The target was Cysteine proteinase inhibitor 5-like from Cucurbita.

Target sequence: MKSYSTSLFLVLLLPILAIAQNENQVGSWKPIANVNDPQIQEIGKFAVKENNLESKNSLVYKRVVSGESQVVSGINYRLVIEVKDGSSDAQYQAVVLEKKWEHSKQLVSFTRLT

Starting minibinder sequence: SDVFGDLIDKFLELARRLKKRFPKDADKLNKMIRYLEDNKRAHKAGKLSAKQQIDALEQAIAAVLDFVPGNQEKVQAAIKLVKEIA

This is the structural model for those sequences.
Amino acid sequence: MKSYSTSLFLVLLLPILAIAQNENQVGSWKPIANVNDPQIQEIGKFAVKENNLESKNSLVYKRVVSGESQVVSGINYRLVIEVKDGSSDAQYQAVVLEKKWEHSKQLVSFTRLT
Amino acid sequence: SDVFGDLIDKFLELARRLKKRFPKDADKLNKMIRYLEDNKRAHKAGKLSAKQQIDALEQAIAAVLDFVPGNQEKVQAAIKLVKEIA
């Protein structure tokens, strides 16, 4: 017996598993429709916090300006984050890997844009 | 029809069959199973928005991809099981 869920299960997984055999990036980057979503804000705050610890810096999180997500062995978020850097504003690009089933986040990169 | 509920059930069956096939990885697969079960319970309680349902499916796919990398036996088993469950 065929159903929409049967077809979706196949379409969601078979192409991605075939790509996984090549050990390459699995999904494309797609825009995040609402960067004000609390989950996206929390990822942005995490990135600034982790960067401050690693770089012994004192950036103050302001907001996520824009972002993209990508399905890999987790979800990569690539965010443009506005921060306060001393007396001036700055923008950084952060990449954060999240695995919700493991309750884990990892700061992959944090790079000044301006 | 309950497409999200049916999909979660299929991901659960996949995770449980992978756990039976690869018992050394039971801890990793138990985390995936628990995540799926939590989302299924929330869905039955009417607590998941459409966005949360899509997010949960993306996380489920990502969890499968996290299980298989660098291991052709796991990739081939997952492909076979996906076809059988469908």

All structures and outcomes described here were computed, and none rests on a binding measurement.

Following the binder swap Lys83Trp, predicted affinity stayed about level with that of the starting design, which remained the reference. In helix 4, tryptophan lay against target Leu14 as lysine had. Contacts gained elsewhere, from binder Lys31 to target Trp101 and binder Glu58 to target Val71, brought no evident benefit.

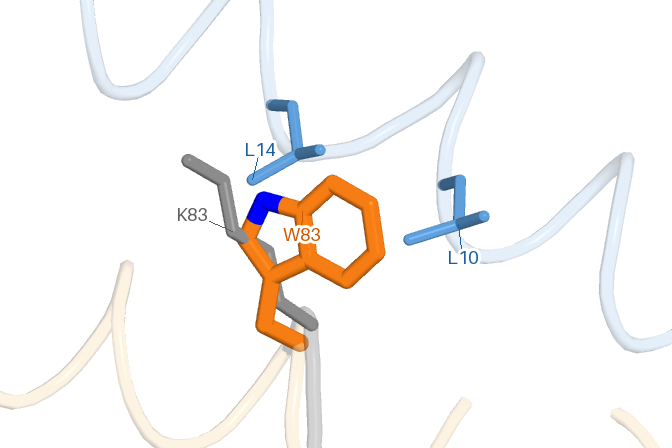
Lys83Trp is shown with the old side chain in gray, the new one in orange, and target Leu10 and Leu14 in blue. Dashes in these pictures mark polar contacts in a single prediction; only those that persist from model to model count as bonds in the text.

In the modelled complex, the Ala63Ile variant bound less favorably than the reference. Ala63, in helix 3, had rested against target Trp101, whereas the variant could not be placed reliably. The space beside the indole ring may have been too tight for a branched side chain.

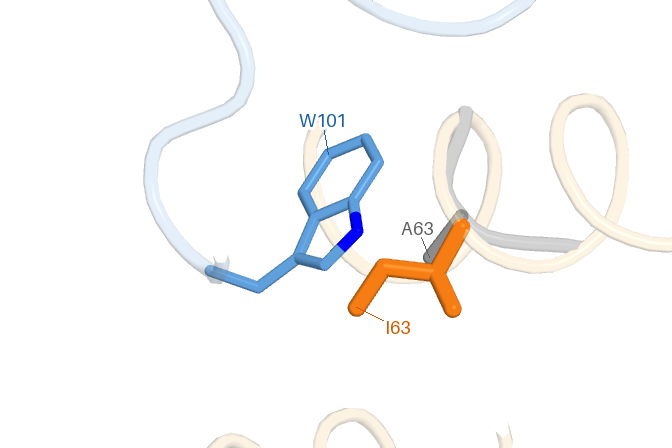
Ala63Ile is shown beside target Trp101.

The variant combining Lys31Gly and Ala62Ser showed reduced predicted binding. Lys31 in helix 2 had only grazed target Trp101 and Glu102, while Ala62 in helix 3 had nestled against target Gly74, Ile75 and Trp101. No dependable bound arrangement emerged. Glycine may have loosened its helix, or serine may have suited the nonpolar site poorly.

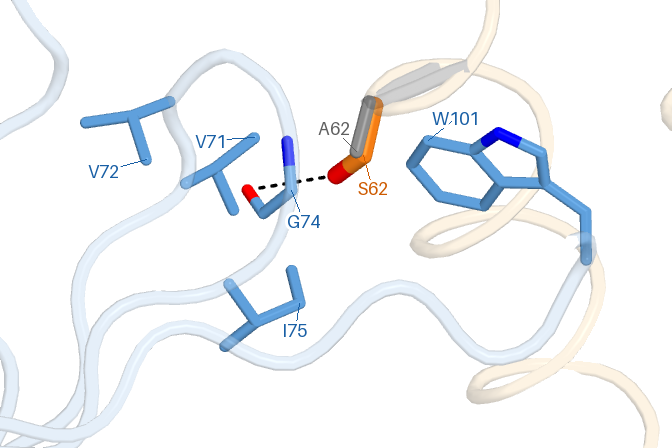
Ala62Ser is shown with target Val71, Val72, Gly74, Ile75 and Trp101.

Given Lys83Arg, the binder was predicted to bind much as before, and the reference was unchanged. Arginine kept the contact with target Leu14, probably because it offers a hydrocarbon stem similar to that of lysine.

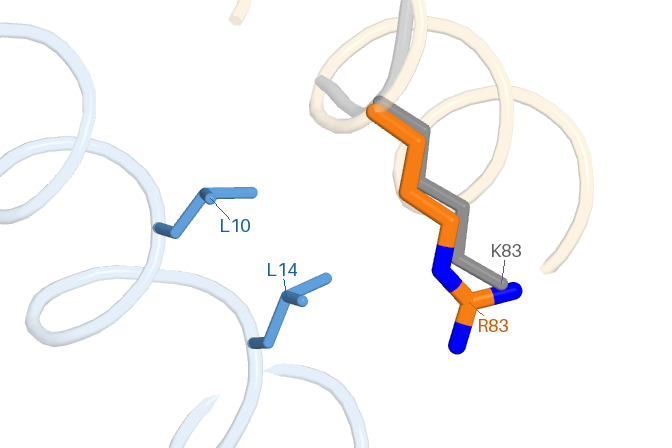
Lys83Arg is shown with target Leu10 and Leu14.

Following Ile79Lys, the complex was computed to be more stable. Isoleucine in helix 4 had touched target Leu17; lysine kept that contact, reached target Ala18 and hydrogen-bonded to target Gln21. Its long stem and polar tip plausibly suited this mixed surface. Elsewhere, binder Val68 met target Leu17, and binder Asp6 lost its packing against target Ser5. This variant became the reference.

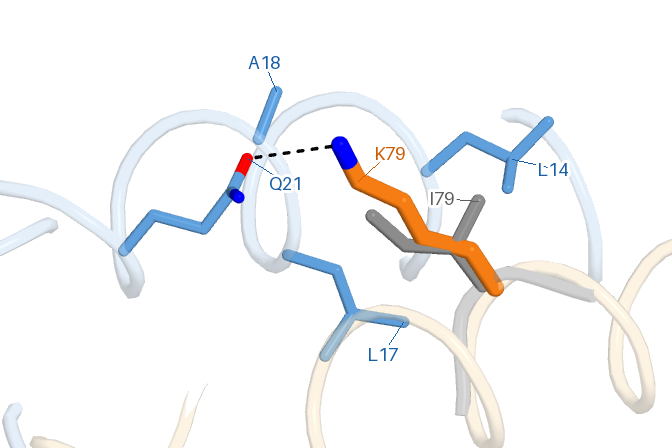
Ile79Lys is shown with target Leu14, Leu17, Ala18 and Gln21.

The Gln59Phe variant was expected to bind more weakly than the reference. Gln59 in helix 3 had lain against target Lys100 and Trp101 and hydrogen-bonded to the Lys100 backbone. Phenylalanine extended the packing to target Ile75 and Glu98 but could not form that bond. Binder Leu65 also lost its backbone hydrogen bond to target Ser73, and binder Asp66 its packing against target Lys99. In this background, the losses apparently outweighed the gains.

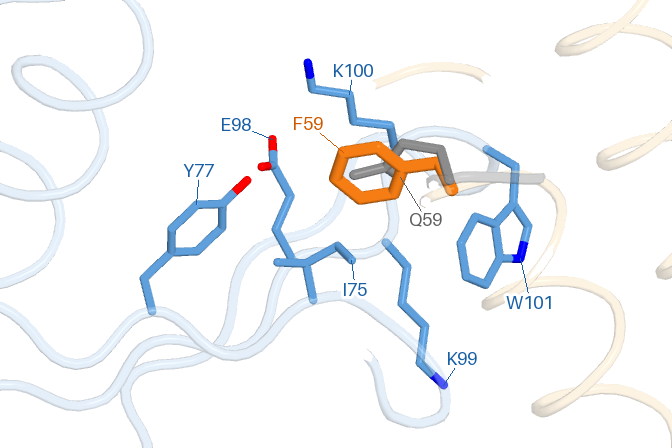
Gln59Phe is shown with target Ile75, Tyr77 and Glu98 through Trp101.

Predicted affinity decreased following Glu58Leu and Lys83Leu together. Glu58 in helix 3 had formed a salt bridge with target Lys30 and contacted target Val71; leucine merely brushed Val71 and Ile75. Binder Leu83 still met target Leu14. Binder Val3 and Leu7 gained contact with target Ser5, but hydrogen bonds from binder Asp6 and Lys79 to target Ser5 and Gln21, respectively, disappeared. The missing salt bridge was a plausible cause, though it was not isolated.

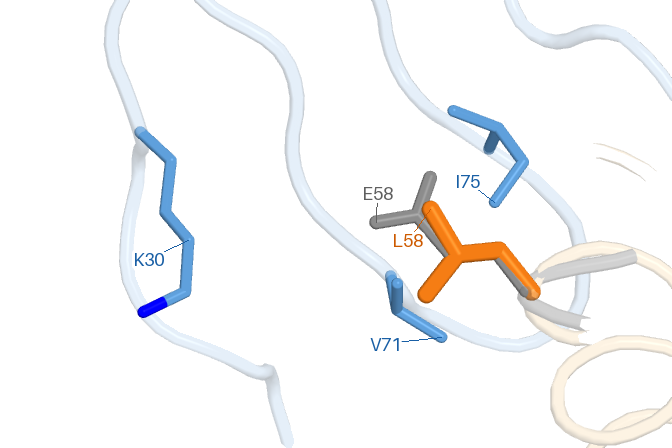
Glu58Leu is shown with target Lys30, Val71 and Ile75.

When modelled with the target, the Pro69Lys variant bound about as favorably as the reference and was not retained. The loop proline had scarcely reached target Ala20 and Ser73. Lysine hydrogen-bonded to Ser73 but approached the like charge of target Lys99, while binder Leu65 traded its backbone bond to Ser73 for packing against Ala20 and Ser73. These effects may have cancelled.

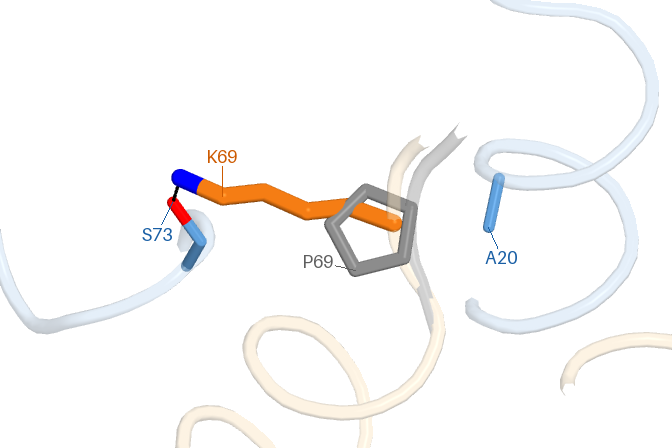
Pro69Lys is shown with target Ala20 and Ser73.

The variant carrying Lys10Arg and Ala62Asp showed greatly reduced predicted binding. Lys10 in helix 1 had contacted target Ser5 and Phe9, and binder Ala62 had sat against target Gly74 and Trp101. The variant's position on the target was uncertain. Confining a carboxylate beside the indole seemed a likelier cause than the conservative arginine swap, but neither was examined alone.

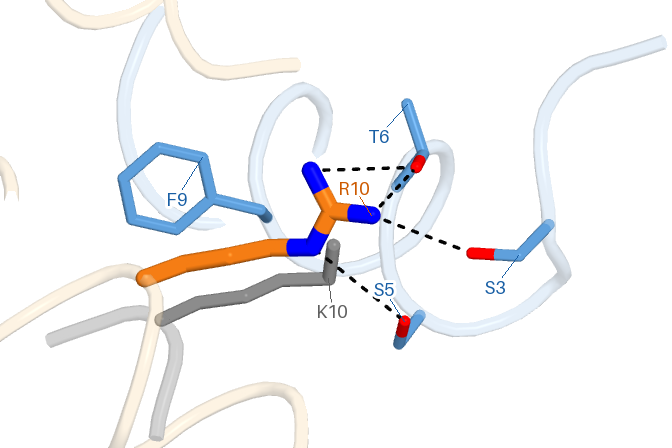
Lys10Arg is shown with target Ser3, Ser5, Thr6 and Phe9.

With Gln59Ile, the binder was predicted to bind far worse, and no trustworthy complex was obtained. Like phenylalanine, isoleucine could not replace glutamine's hydrogen bond to the target Lys100 backbone. Its shorter, branched side chain presumably offered less compensating contact than the aromatic ring.

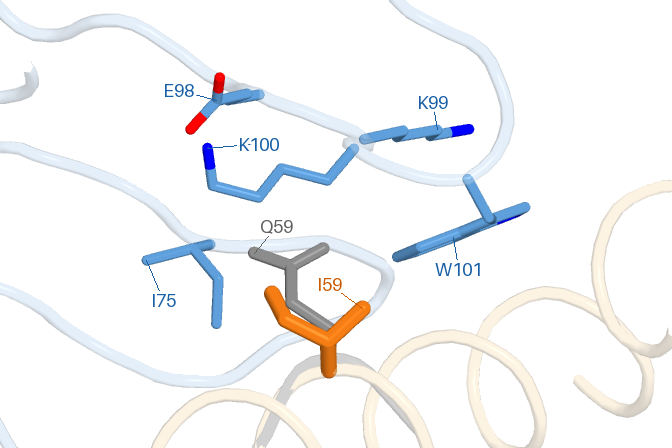
Gln59Ile is shown with target Ile75 and Glu98 through Trp101.

Following Val3Ile and Ala62Ser, the modelled complex was less stable. Position 3 in helix 1 kept its contact with target Tyr4. Binder Ser62 stayed against target Gly74 and Trp101 and added a hydrogen bond to the Gly74 backbone, so the contacts did not explain the decline. Both variants containing Ser62 had fared worse, suggesting a cost for removing its hydroxyl from water.

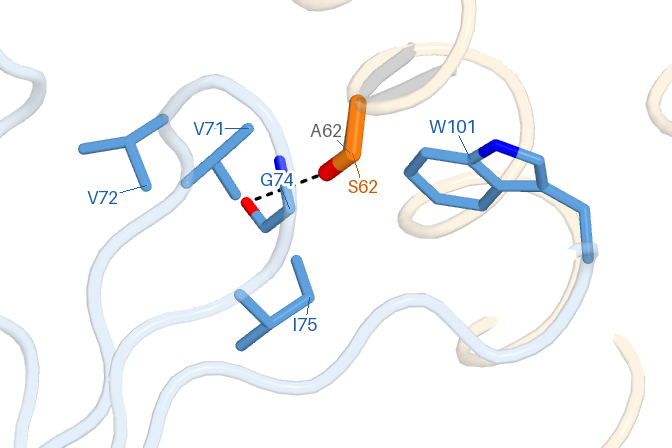
Ala62Ser is shown among target Val71, Val72, Gly74, Ile75 and Trp101.

The variant pairing Lys28Tyr with Ala62Ile was expected to bind much more weakly. Lys28 in helix 2 had made only glancing contact with target Glu102, whereas binder Ala62 had fitted against target Gly74 and Trp101. The new side chains could not be located with confidence. Crowding at position 62 was a reasonable inference, although the tyrosine may have contributed.

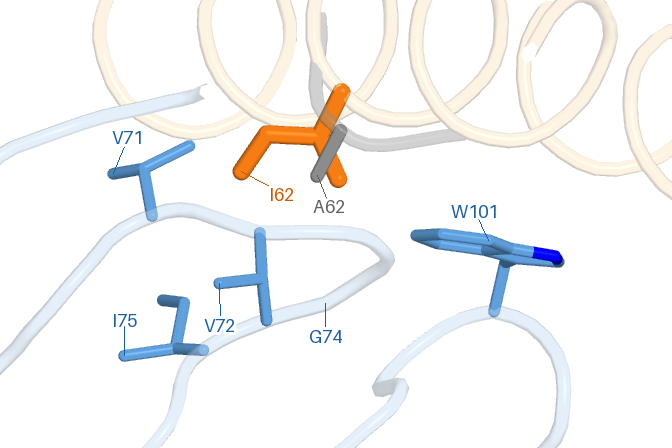
Ala62Ile is shown with target Val71, Val72, Gly74, Ile75 and Trp101.

Following Gln59Phe and Pro69Lys together, predicted affinity increased. Binder Phe59 again exchanged glutamine's hydrogen bond for broader packing across target Ile75, Glu98, Lys100 and Trp101, and binder Lys69 lay against target Ser73, near target Lys99. Binder Asp6 regained packing with target Ser5, while binder Leu65 lost its backbone bond to Ser73. Neither swap had helped alone, and the contacts did not clearly account for their joint benefit. Both entered the reference.

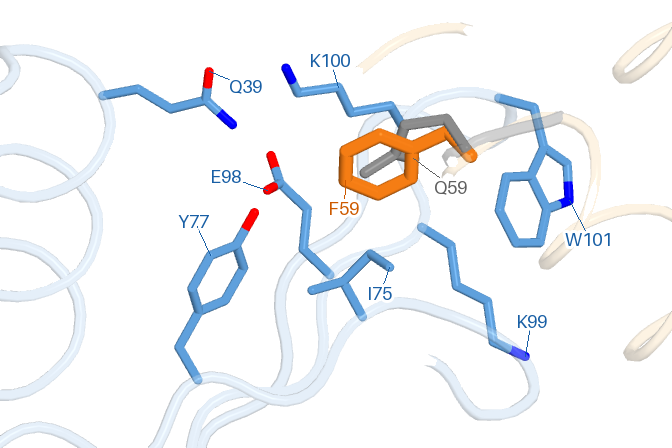
Gln59Phe is shown with target Gln39, Ile75, Tyr77 and Glu98 through Trp101.

In the computed complex, the Gln72Pro variant bound more favorably and became the reference. Gln72 in helix 4 had touched target Gln21, whereas proline made no lasting target contact. Binder Glu58 and Lys79 gained packing against target Val71 and Ala18, respectively. The benefit may have been indirect, with proline stiffening the backbone early in the helix.

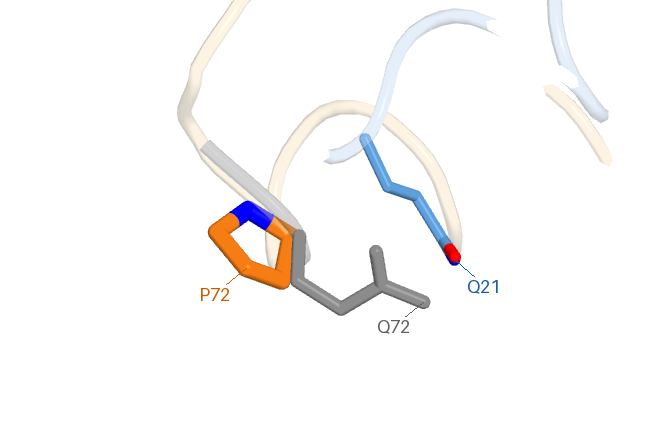
Gln72Pro is shown with target Gln21.

The variant with Lys51Ser and Glu58Asp, both in helix 3, showed improved predicted binding. Serine gave up lysine's salt bridge to target Asp37 and hardly reached that residue. Aspartate preserved the salt bridge to target Lys30 and the contact with target Val71, while binder Lys79 lost touch with target Ala18. These contacts did not explain the gain, and neither swap could be credited alone. Both were carried forward.

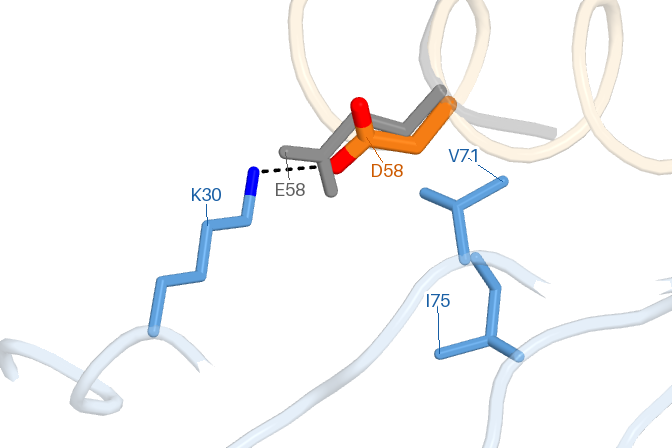
Glu58Asp is shown with target Lys30, Val71 and Ile75.

Given Tyr35His and Ala63Met, the binder was predicted to bind far worse. Tyr35 in helix 2 had leaned on target Lys100 and Trp101, and binder Ala63 on the same tryptophan. The variant had no well-defined placement. Methionine may have crowded the indole, as suspected for Ala63Ile, and histidine may have supplied less surface than tyrosine.

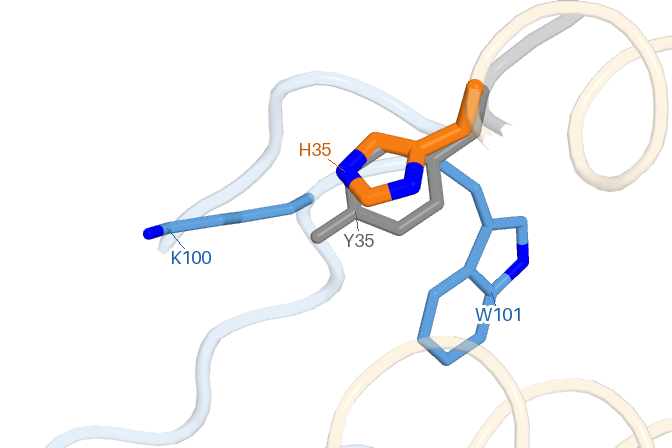
Tyr35His, laid onto the earlier design's pose, is shown with target Lys100 and Trp101.

The best design carried Lys51Ser, Glu58Asp, Gln59Phe, Pro69Lys, Gln72Pro and Ile79Lys. It was predicted to bind far better than the starting design, and its interface was modelled with confidence.

Final sequence: SDVFGDLIDKFLELARRLKKRFPKDADKLNKMIRYLEDNKRAHKAGKLSASQQIDALDFAIAAVLDFVKGNPEKVQAAKKLVKEIA

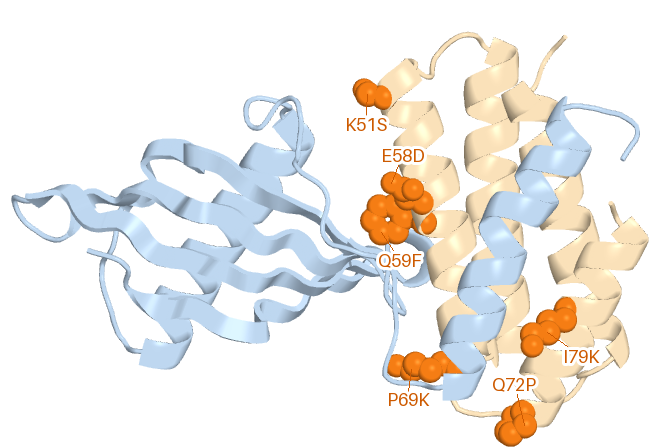
The whole final complex is shown with the target in pale blue, the binder in pale orange, and side chains that differ from the start as orange spheres.

Overall, the predictions favored a binder that covered two nonpolar regions of the target. Binder Leu7, Phe11, Leu14, Ile61, Val64, Leu65, Ala78, Val82 and Ile85 lined the target's helical stretch from Leu8 to Leu17, although none was varied. Around target Trp101, the favored arrangement was aromatic side chains at binder positions 35 and 59 with alanines at 62 and 63; Phe59 helped only alongside Lys69, which finally hydrogen-bonded to target Ser73. Acidic binder residues 55, 58 and 66 paired with target Lys100, Lys30 and Lys99, respectively.

The predictions also favored binder Pro72, Ser51 together with Asp58, and Lys79, though that lysine ultimately kept only its contact with target Leu17. Binder position 83 accepted lysine, arginine or tryptophan. They disfavored isoleucine at 59 or 63 and, on evidence from paired swaps alone, a larger or more polar residue at 62, loss of the acid at 58, and His35 combined with Met63.